# A minibinder against Sm D3: helix packing and strand pairing

The target was small nuclear ribonucleoprotein Sm D3 from Peronosporaceae: MAVTGKRGVGIPTILLHDGEGTIVSIEMKTGETYRGLLDETEDNMNCVMKDAVRTDINGNTSQVEQVYLRGSQILFIVFPDIYPLQPNVTIHISLG

The starting design was a 93-residue minibinder: PPPPVLIKGEIKKPNGKVVRYKEPLEDADEKEVLRIILRIAREAKKRRKPGKKKKVKARIERDKDRRRIIYDVIIEVDENGNITIFIKIRIEN

Predicted structure:
């Protein structure tokens, strides 16, 4: 797990990296929510989601084949099944 | 200079008791904080009465590079044993 300079804020990055390949929910500071496959992650919390459902602040949904999310705009992430050997553990992490 | 690495935390139990801990870790990283959180969650599930909900609040503090990192953690175990962990991270100067 990458921690910038070994001593950066690592729990969000650790969870994001461990969550690659899982279905996650991400809420943006702007209020929209994406639920889909967490495909790629970066140490600064930027990430790519695939096959996502976008829900806007009014509750309207749309399909998004791929979206790049900037880590600075993420409000929180829900990891509903991140550790399969520890089933039924959901982690909500707030970045804000 | 003395090692500055200390992870401090407190757990507030439902009966009002507060459990405090300190771990002097020269090479502490965020993985150890995450392990502590997961351990608290597993112990909460283990000690819960079957069919009952349980809620645990914890605050973990870590000093790094002249900054204090605060982890506010809420752990909920529902009546079926499902665990939900809420983590809020703040940085203070």
């Amino acid at each position: 797990m990458a921690v910038t300079g070994k001593r950066g804020v690592g729990i969000p990055t650790i969870l994001l990296h461990d969550g690659e390949g899982t279905i996650v929910s991400i809420e943006m500071k702007t209020g929209e929510t994406y639920r889909g496959l967490l495909d790629e992650t970066e140490d600064n919390m930027n990430c790519v989601m695939k096959d996502a459902v976008r829900t806007d602040i009014n509750g309207n949904t749309s399909q998004v084949e791929q979206v790049y999310l900037r880590g600075s705009q993420i409000l929180f992430i829900v990891f509903p099944d991140i550790y399969p050997l520890q089933p039924n553990v959901t982690i909500h992490i707030s970045l804000g | 200079p003395p090692p500055p690495v200390l992870i401090k935390g407190e757990i507030k139990k439902p009966n009002g008791k507060v459990v405090r801990y300190k771990e002097p870790l020269e090479d502490a990283d965020e993985k150890e904080v995450l392990r502590i959180i997961l351990r608290i969650a597993r112990e909460a599930k283990k000690r819960r009465k079957p069919g009952k909900k349980k809620k645990v609040k914890a605050r973990i503090e870590r000093d790094k590079d002249r900054r204090r990192i605060i982890y506010d953690v809420i752990i909920e175990v529902d009546e079926n044993g499902n665990i939900t962990i809420f983590i809020k991270i703040r940085i203070e100067n």

The site had two parts. The binder's second helix lay against target Ile11, Ile14 and Leu15 and reached target Tyr83 and Gln86. Its sixth strand paired, backbone to backbone, with the target's tail from Asn88 to Ser94.

All structures and binding outcomes here came from computation, not measurement. Each mutant was built from, and compared with, the best design so far, called the parent. Edits always refer to the binder.

## The helices and neighbouring strand

We began with glutamate 30 to glutamine, which gave a poorer predicted binder. Glu30 had rested on target Gly10 and Ile11. The edit removed a charge while preserving shape, but the mutant could not be placed reliably, so the cause stayed unclear.

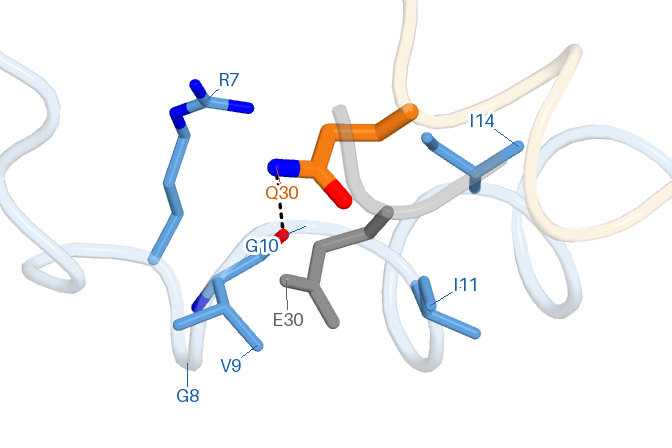
Glutamate 30 to glutamine near target Gly10, Ile11 and Ile14, with the old side chain gray, the new one orange and target residues blue. Dashes in these pictures mark polar contacts in a single prediction; the text goes by what most predictions agree on, which may be fewer bonds.

Leucine 38 to phenylalanine, together with phenylalanine 86 to glutamine, also made a poorer predicted binder. Leu38 had lain against target Tyr83, and Phe86 against target His92. The new pose was uncertain, and neither the added bulk nor the lost ring could be blamed alone.

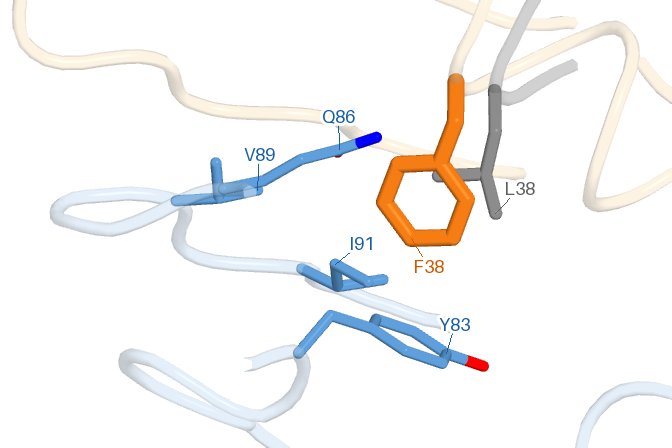
Leucine 38 to phenylalanine among target Tyr83, Gln86, Val89 and Ile91.

With lysine 88 to histidine, the mutant was a poorer predicted binder. Lys88 had only grazed target Ser94, too little to explain why a shorter ring left the complex without a dependable pose.

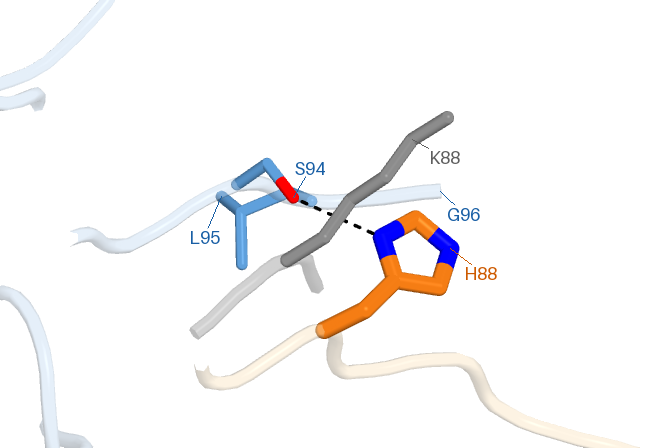
Lysine 88 to histidine beside target Ser94, Leu95 and Gly96.

Glutamate 26 to aspartate, in the first helix, produced a poorer predicted binder with an uncertain pose. Glu26 had no consistent target contact. Aspartate generally suits helices less well, which may have mattered.

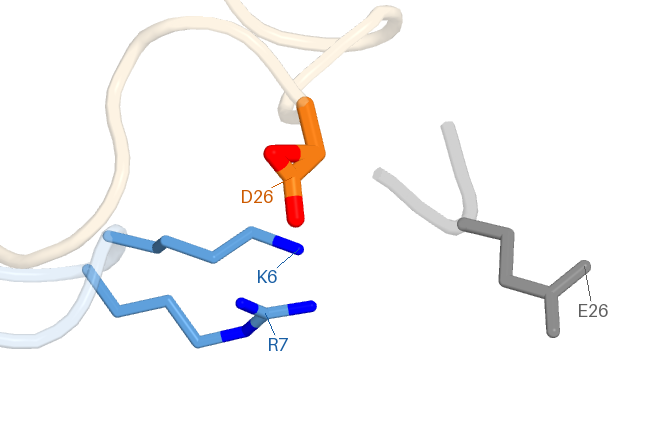
Glutamate 26 to aspartate, overlaid on the parent's pose, near target Lys6 and Arg7.

## Along the paired strands

Phenylalanine 86 to tryptophan yielded a poorer predicted binder. Phe86 had leaned on target His92, but no trustworthy pose showed what the larger ring did there.

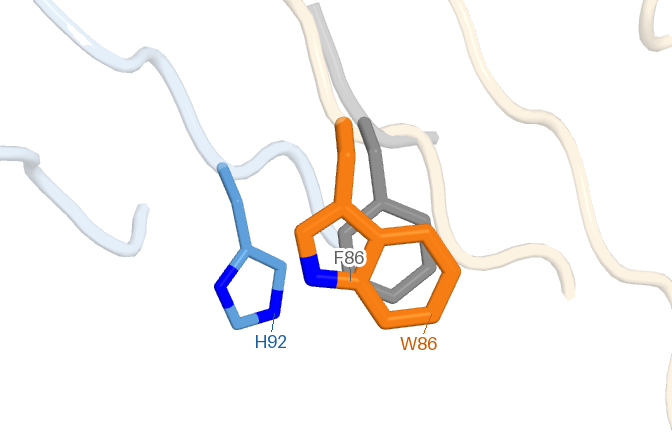
Phenylalanine 86 to tryptophan beside target His92.

Next came asparagine 82 to leucine, a poorer predicted binder. Asn82 had sat against target Asn88 at the start of the pairing. A greasy side chain may have suited that polar neighbour less well, though the mutant's placement was unsure.

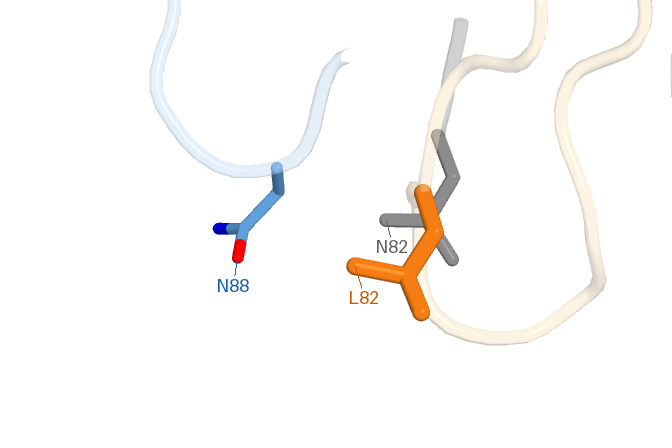
Asparagine 82 to leucine beside target Asn88.

Phenylalanine 86 to glutamate left an about equally good predicted binder, and the parent was kept. Glutamate still lay against target His92, so that contact did not require a ring. Elsewhere, binder Ile87 gained packing on target Ile93, while binder Arg42 lost its hydrogen bond to target Gln86.

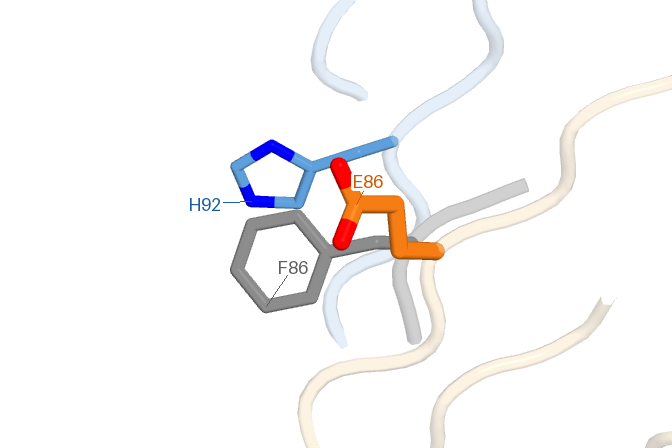
Phenylalanine 86 to glutamate beside target His92.

Combining isoleucine 87 to threonine with isoleucine 89 to phenylalanine gave a poorer predicted binder. Ile87 had made backbone hydrogen bonds to target His92 and Ser94, and Ile89 had touched target Pro12. Added polarity or added bulk might have disturbed this hydrophobic region, but no clear pose emerged.

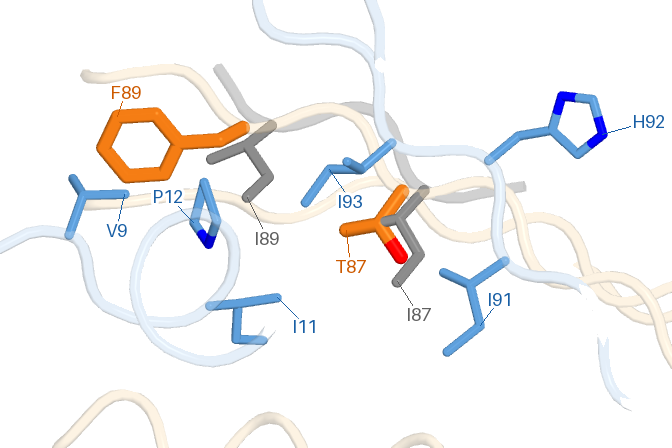
Isoleucine 87 to threonine and isoleucine 89 to phenylalanine, overlaid on the parent's pose, near target Ile11, Pro12, His92 and Ile93.

The mutant carrying leucine 38 to aspartate and isoleucine 83 to leucine was a poorer predicted binder, with no settled pose. The first edit put a charge where leucine had met target Tyr83. The second removed a strand-favoring branched residue that had paired with target Asn88 and Thr90 and touched Val89. Either could have been costly.

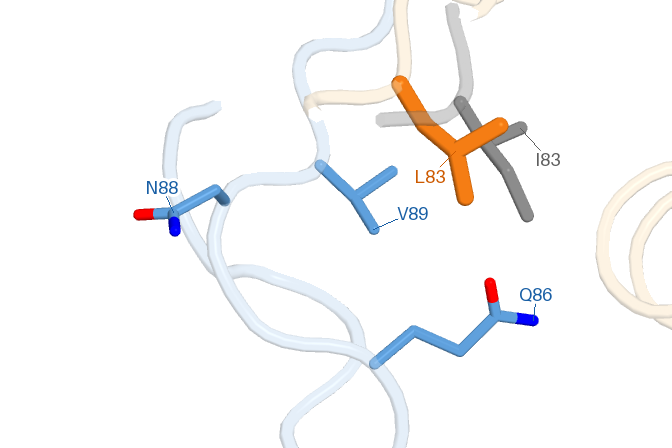
Isoleucine 83 to leucine near target Gln86, Asn88 and Val89.

## Where the sheet meets the target's N-terminus

Lysine 64 to glutamate, with isoleucine 89 to glycine, made a better predicted binder, which became the parent. Lys64 had brushed target Thr4, Lys6 and Arg7; glutamate made no lasting contact, but may have eased repulsion from that positive patch. Gly89 gave up packing on target Pro12 and only skimmed Val9 and Ser94.

Meanwhile, binder Tyr71 gained packing on target Val9 and hydrogen bonds to the backbone of Gly10 and Ile11, and binder Leu34 lost its contact with Ile11. The region apparently resettled, although neither edit could take sole credit.

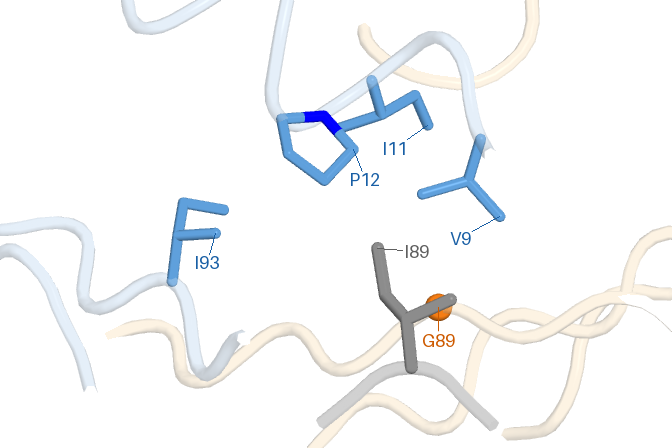
Isoleucine 89 to glycine near target Val9, Ile11, Pro12 and Ile93.

Glycine 89 to glutamine then gave a better predicted binder and was carried forward. Glutamine restored packing on target Pro12, and probably supported the strand better than flexible glycine. That apparently outweighed some losses: binder Tyr71 let go of target Val9 and the Gly10 backbone, and binder Ile91 left target Gly8.

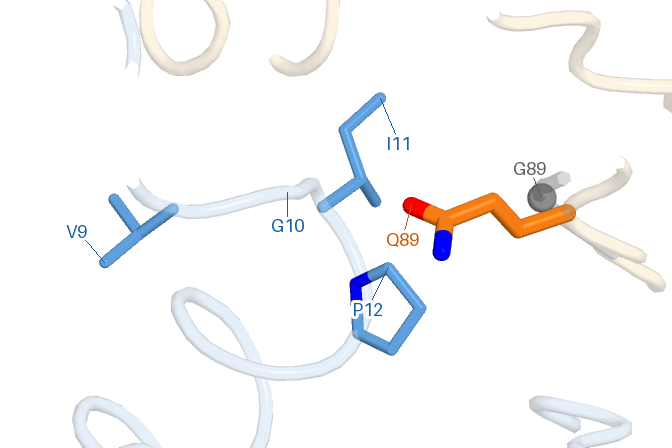
Glycine 89 to glutamine near target Val9, Gly10, Ile11 and Pro12.

## Around target His92

Threonine 84 to asparagine was a better predicted binder and became the parent. Threonine had scarcely reached target Thr90 and His92. Asparagine's amide, extending slightly farther, formed a hydrogen bond to His92, the likely source of the gain.

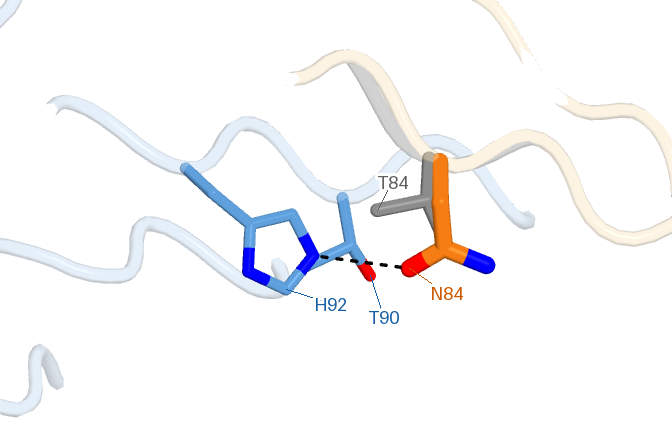
Threonine 84 to asparagine beside target Thr90 and His92.

Isoleucine 87 to serine resulted in a far poorer predicted binder, with no reliable pose. In this parent, Ile87 both paired with the target strand and packed on target Ile93. Serine could offer the same backbone but little hydrophobic surface, suggesting that the side chain anchored the pairing. The earlier threonine mutant fitted that reading.

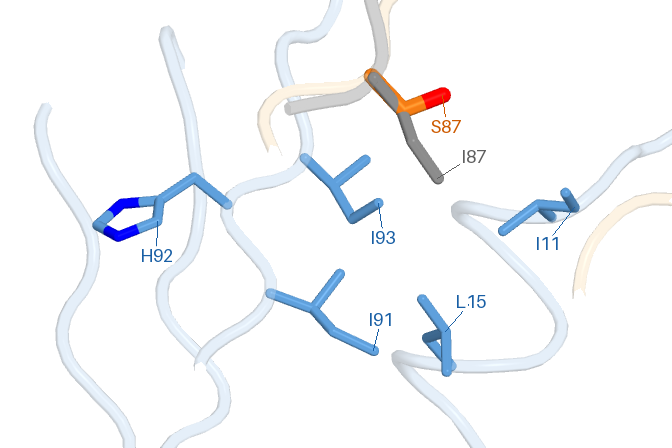
Isoleucine 87 to serine among target Ile11, Leu15, Ile91, His92 and Ile93.

Phenylalanine 86 to arginine also gave a far poorer predicted binder. Arginine still lay on target His92, but binder Asn84 lost its hydrogen bond to that residue. Since glutamate had been tolerated in an earlier parent, positive charge or long reach seemed a likelier problem than the missing ring.

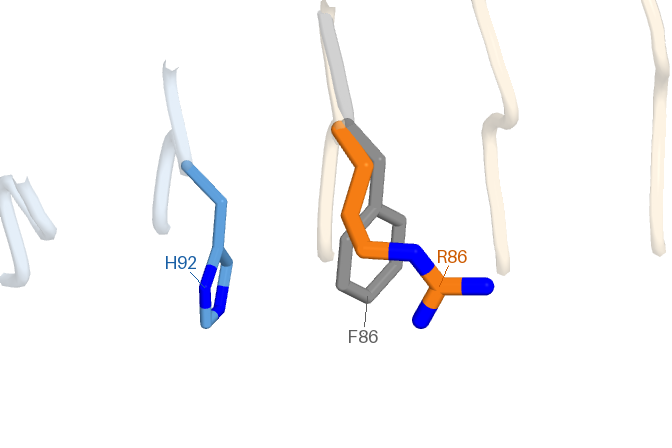
Phenylalanine 86 to arginine beside target His92.

Phenylalanine 86 to tryptophan, made again in this parent, was a comparable predicted binder and was not kept. The larger ring held on to target His92 and also reached target Phe76, without evident benefit. Its different outcome earlier suggested that the surrounding sequence mattered.

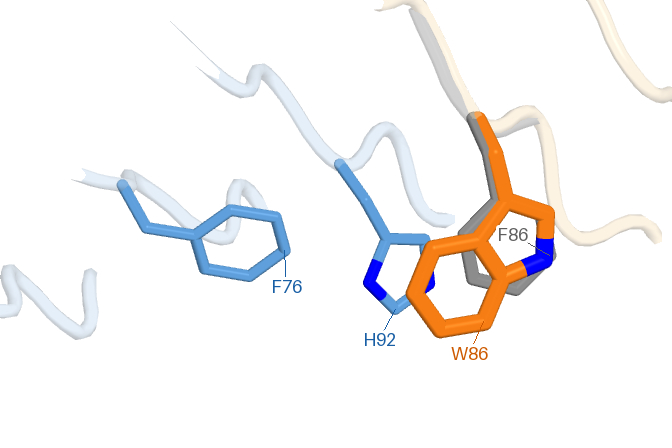
Phenylalanine 86 to tryptophan near target Phe76 and His92.

## The helix face and the start of the strand

Glutamate 30 to glutamine, now with lysine 31 to arginine, produced a better predicted binder, and both edits were kept. Gln30 only lightly touched target Val9, Gly10, Ile11 and Ile14, where Glu30 had packed on Gly10 and Ile11. Arg31 retained lysine's packing on Ile14 and added a salt bridge to target Asp18. That bridge was a plausible explanation, but arginine was never tested alone, and glutamine alone had been tried only in a different parent.

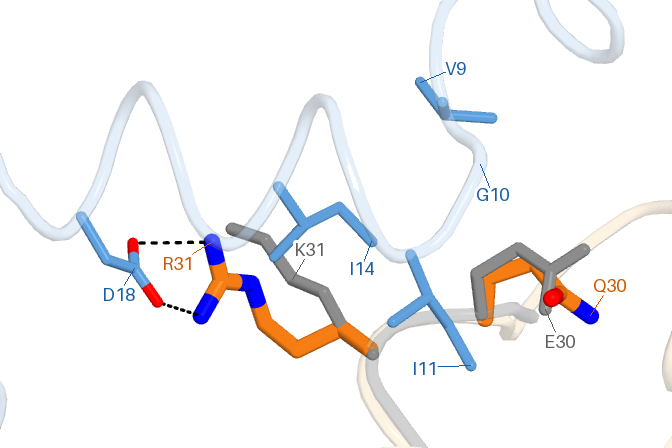
Glutamate 30 to glutamine and lysine 31 to arginine near target Gly10, Ile11, Ile14 and Asp18.

Isoleucine 83 to tryptophan gave a far poorer predicted binder. Tryptophan preserved the backbone bonds to target Asn88 and Thr90 and the packing on Val89, but binder Arg42 lost its hydrogen bond to target Gln86. That bond had gone once before at no net cost, so crowding or a poorer strand fit may also have contributed.

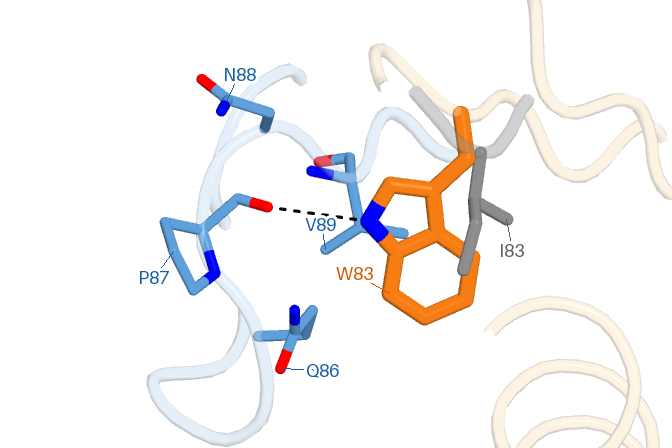
Isoleucine 83 to tryptophan near target Gln86, Pro87, Asn88 and Val89.

## What this target wants

The best design overall carried Gln30, Arg31, Glu64, Asn84 and Gln89: PPPPVLIKGEIKKPNGKVVRYKEPLEDADQREVLRIILRIAREAKKRRKPGKKKKVKARIERDEDRRRIIYDVIIEVDENGNINIFIKQRIEN

It was a far better predicted binder than the start, with a confidently modelled interface. In that model, binder Gln89 extended the backbone pairing at target Ser94 and lay against Leu95, while binder Asp27 formed a salt bridge with target Lys6.

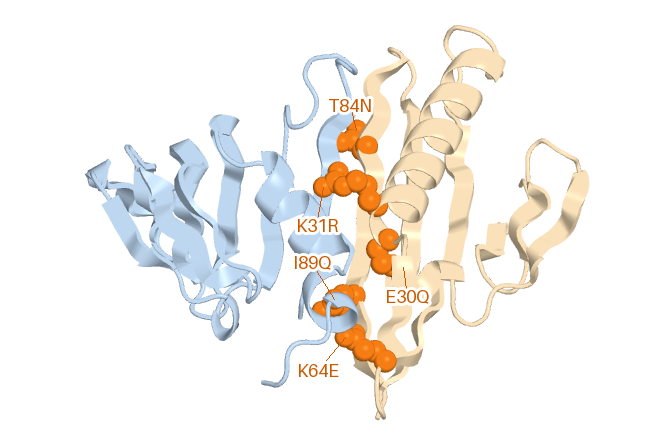
The final complex, with the target pale blue, the binder pale orange and side chains that differ from the start as orange spheres.

The predictions favored a binder strand paired along the target's tail, with isoleucines at 83, 85 and 87 meeting target Val89, Ile91 and Ile93. On the opposite face, they favored a hydrogen-bonding amide at binder position 84 for target His92, with phenylalanine or a tolerated substitute at 86. Glutamine suited position 89.

Against the target's helix, the favored design placed hydrophobic binder Val33, Leu34 and Tyr71 on target Ile11, Pro12 and Leu15, with binder Arg31 reaching Asp18. Binder Leu38 and Arg42 held target Tyr83 and Gln86.

The predictions most clearly disfavored a small polar residue at binder position 87, a bulky ring at 83 and arginine at 86.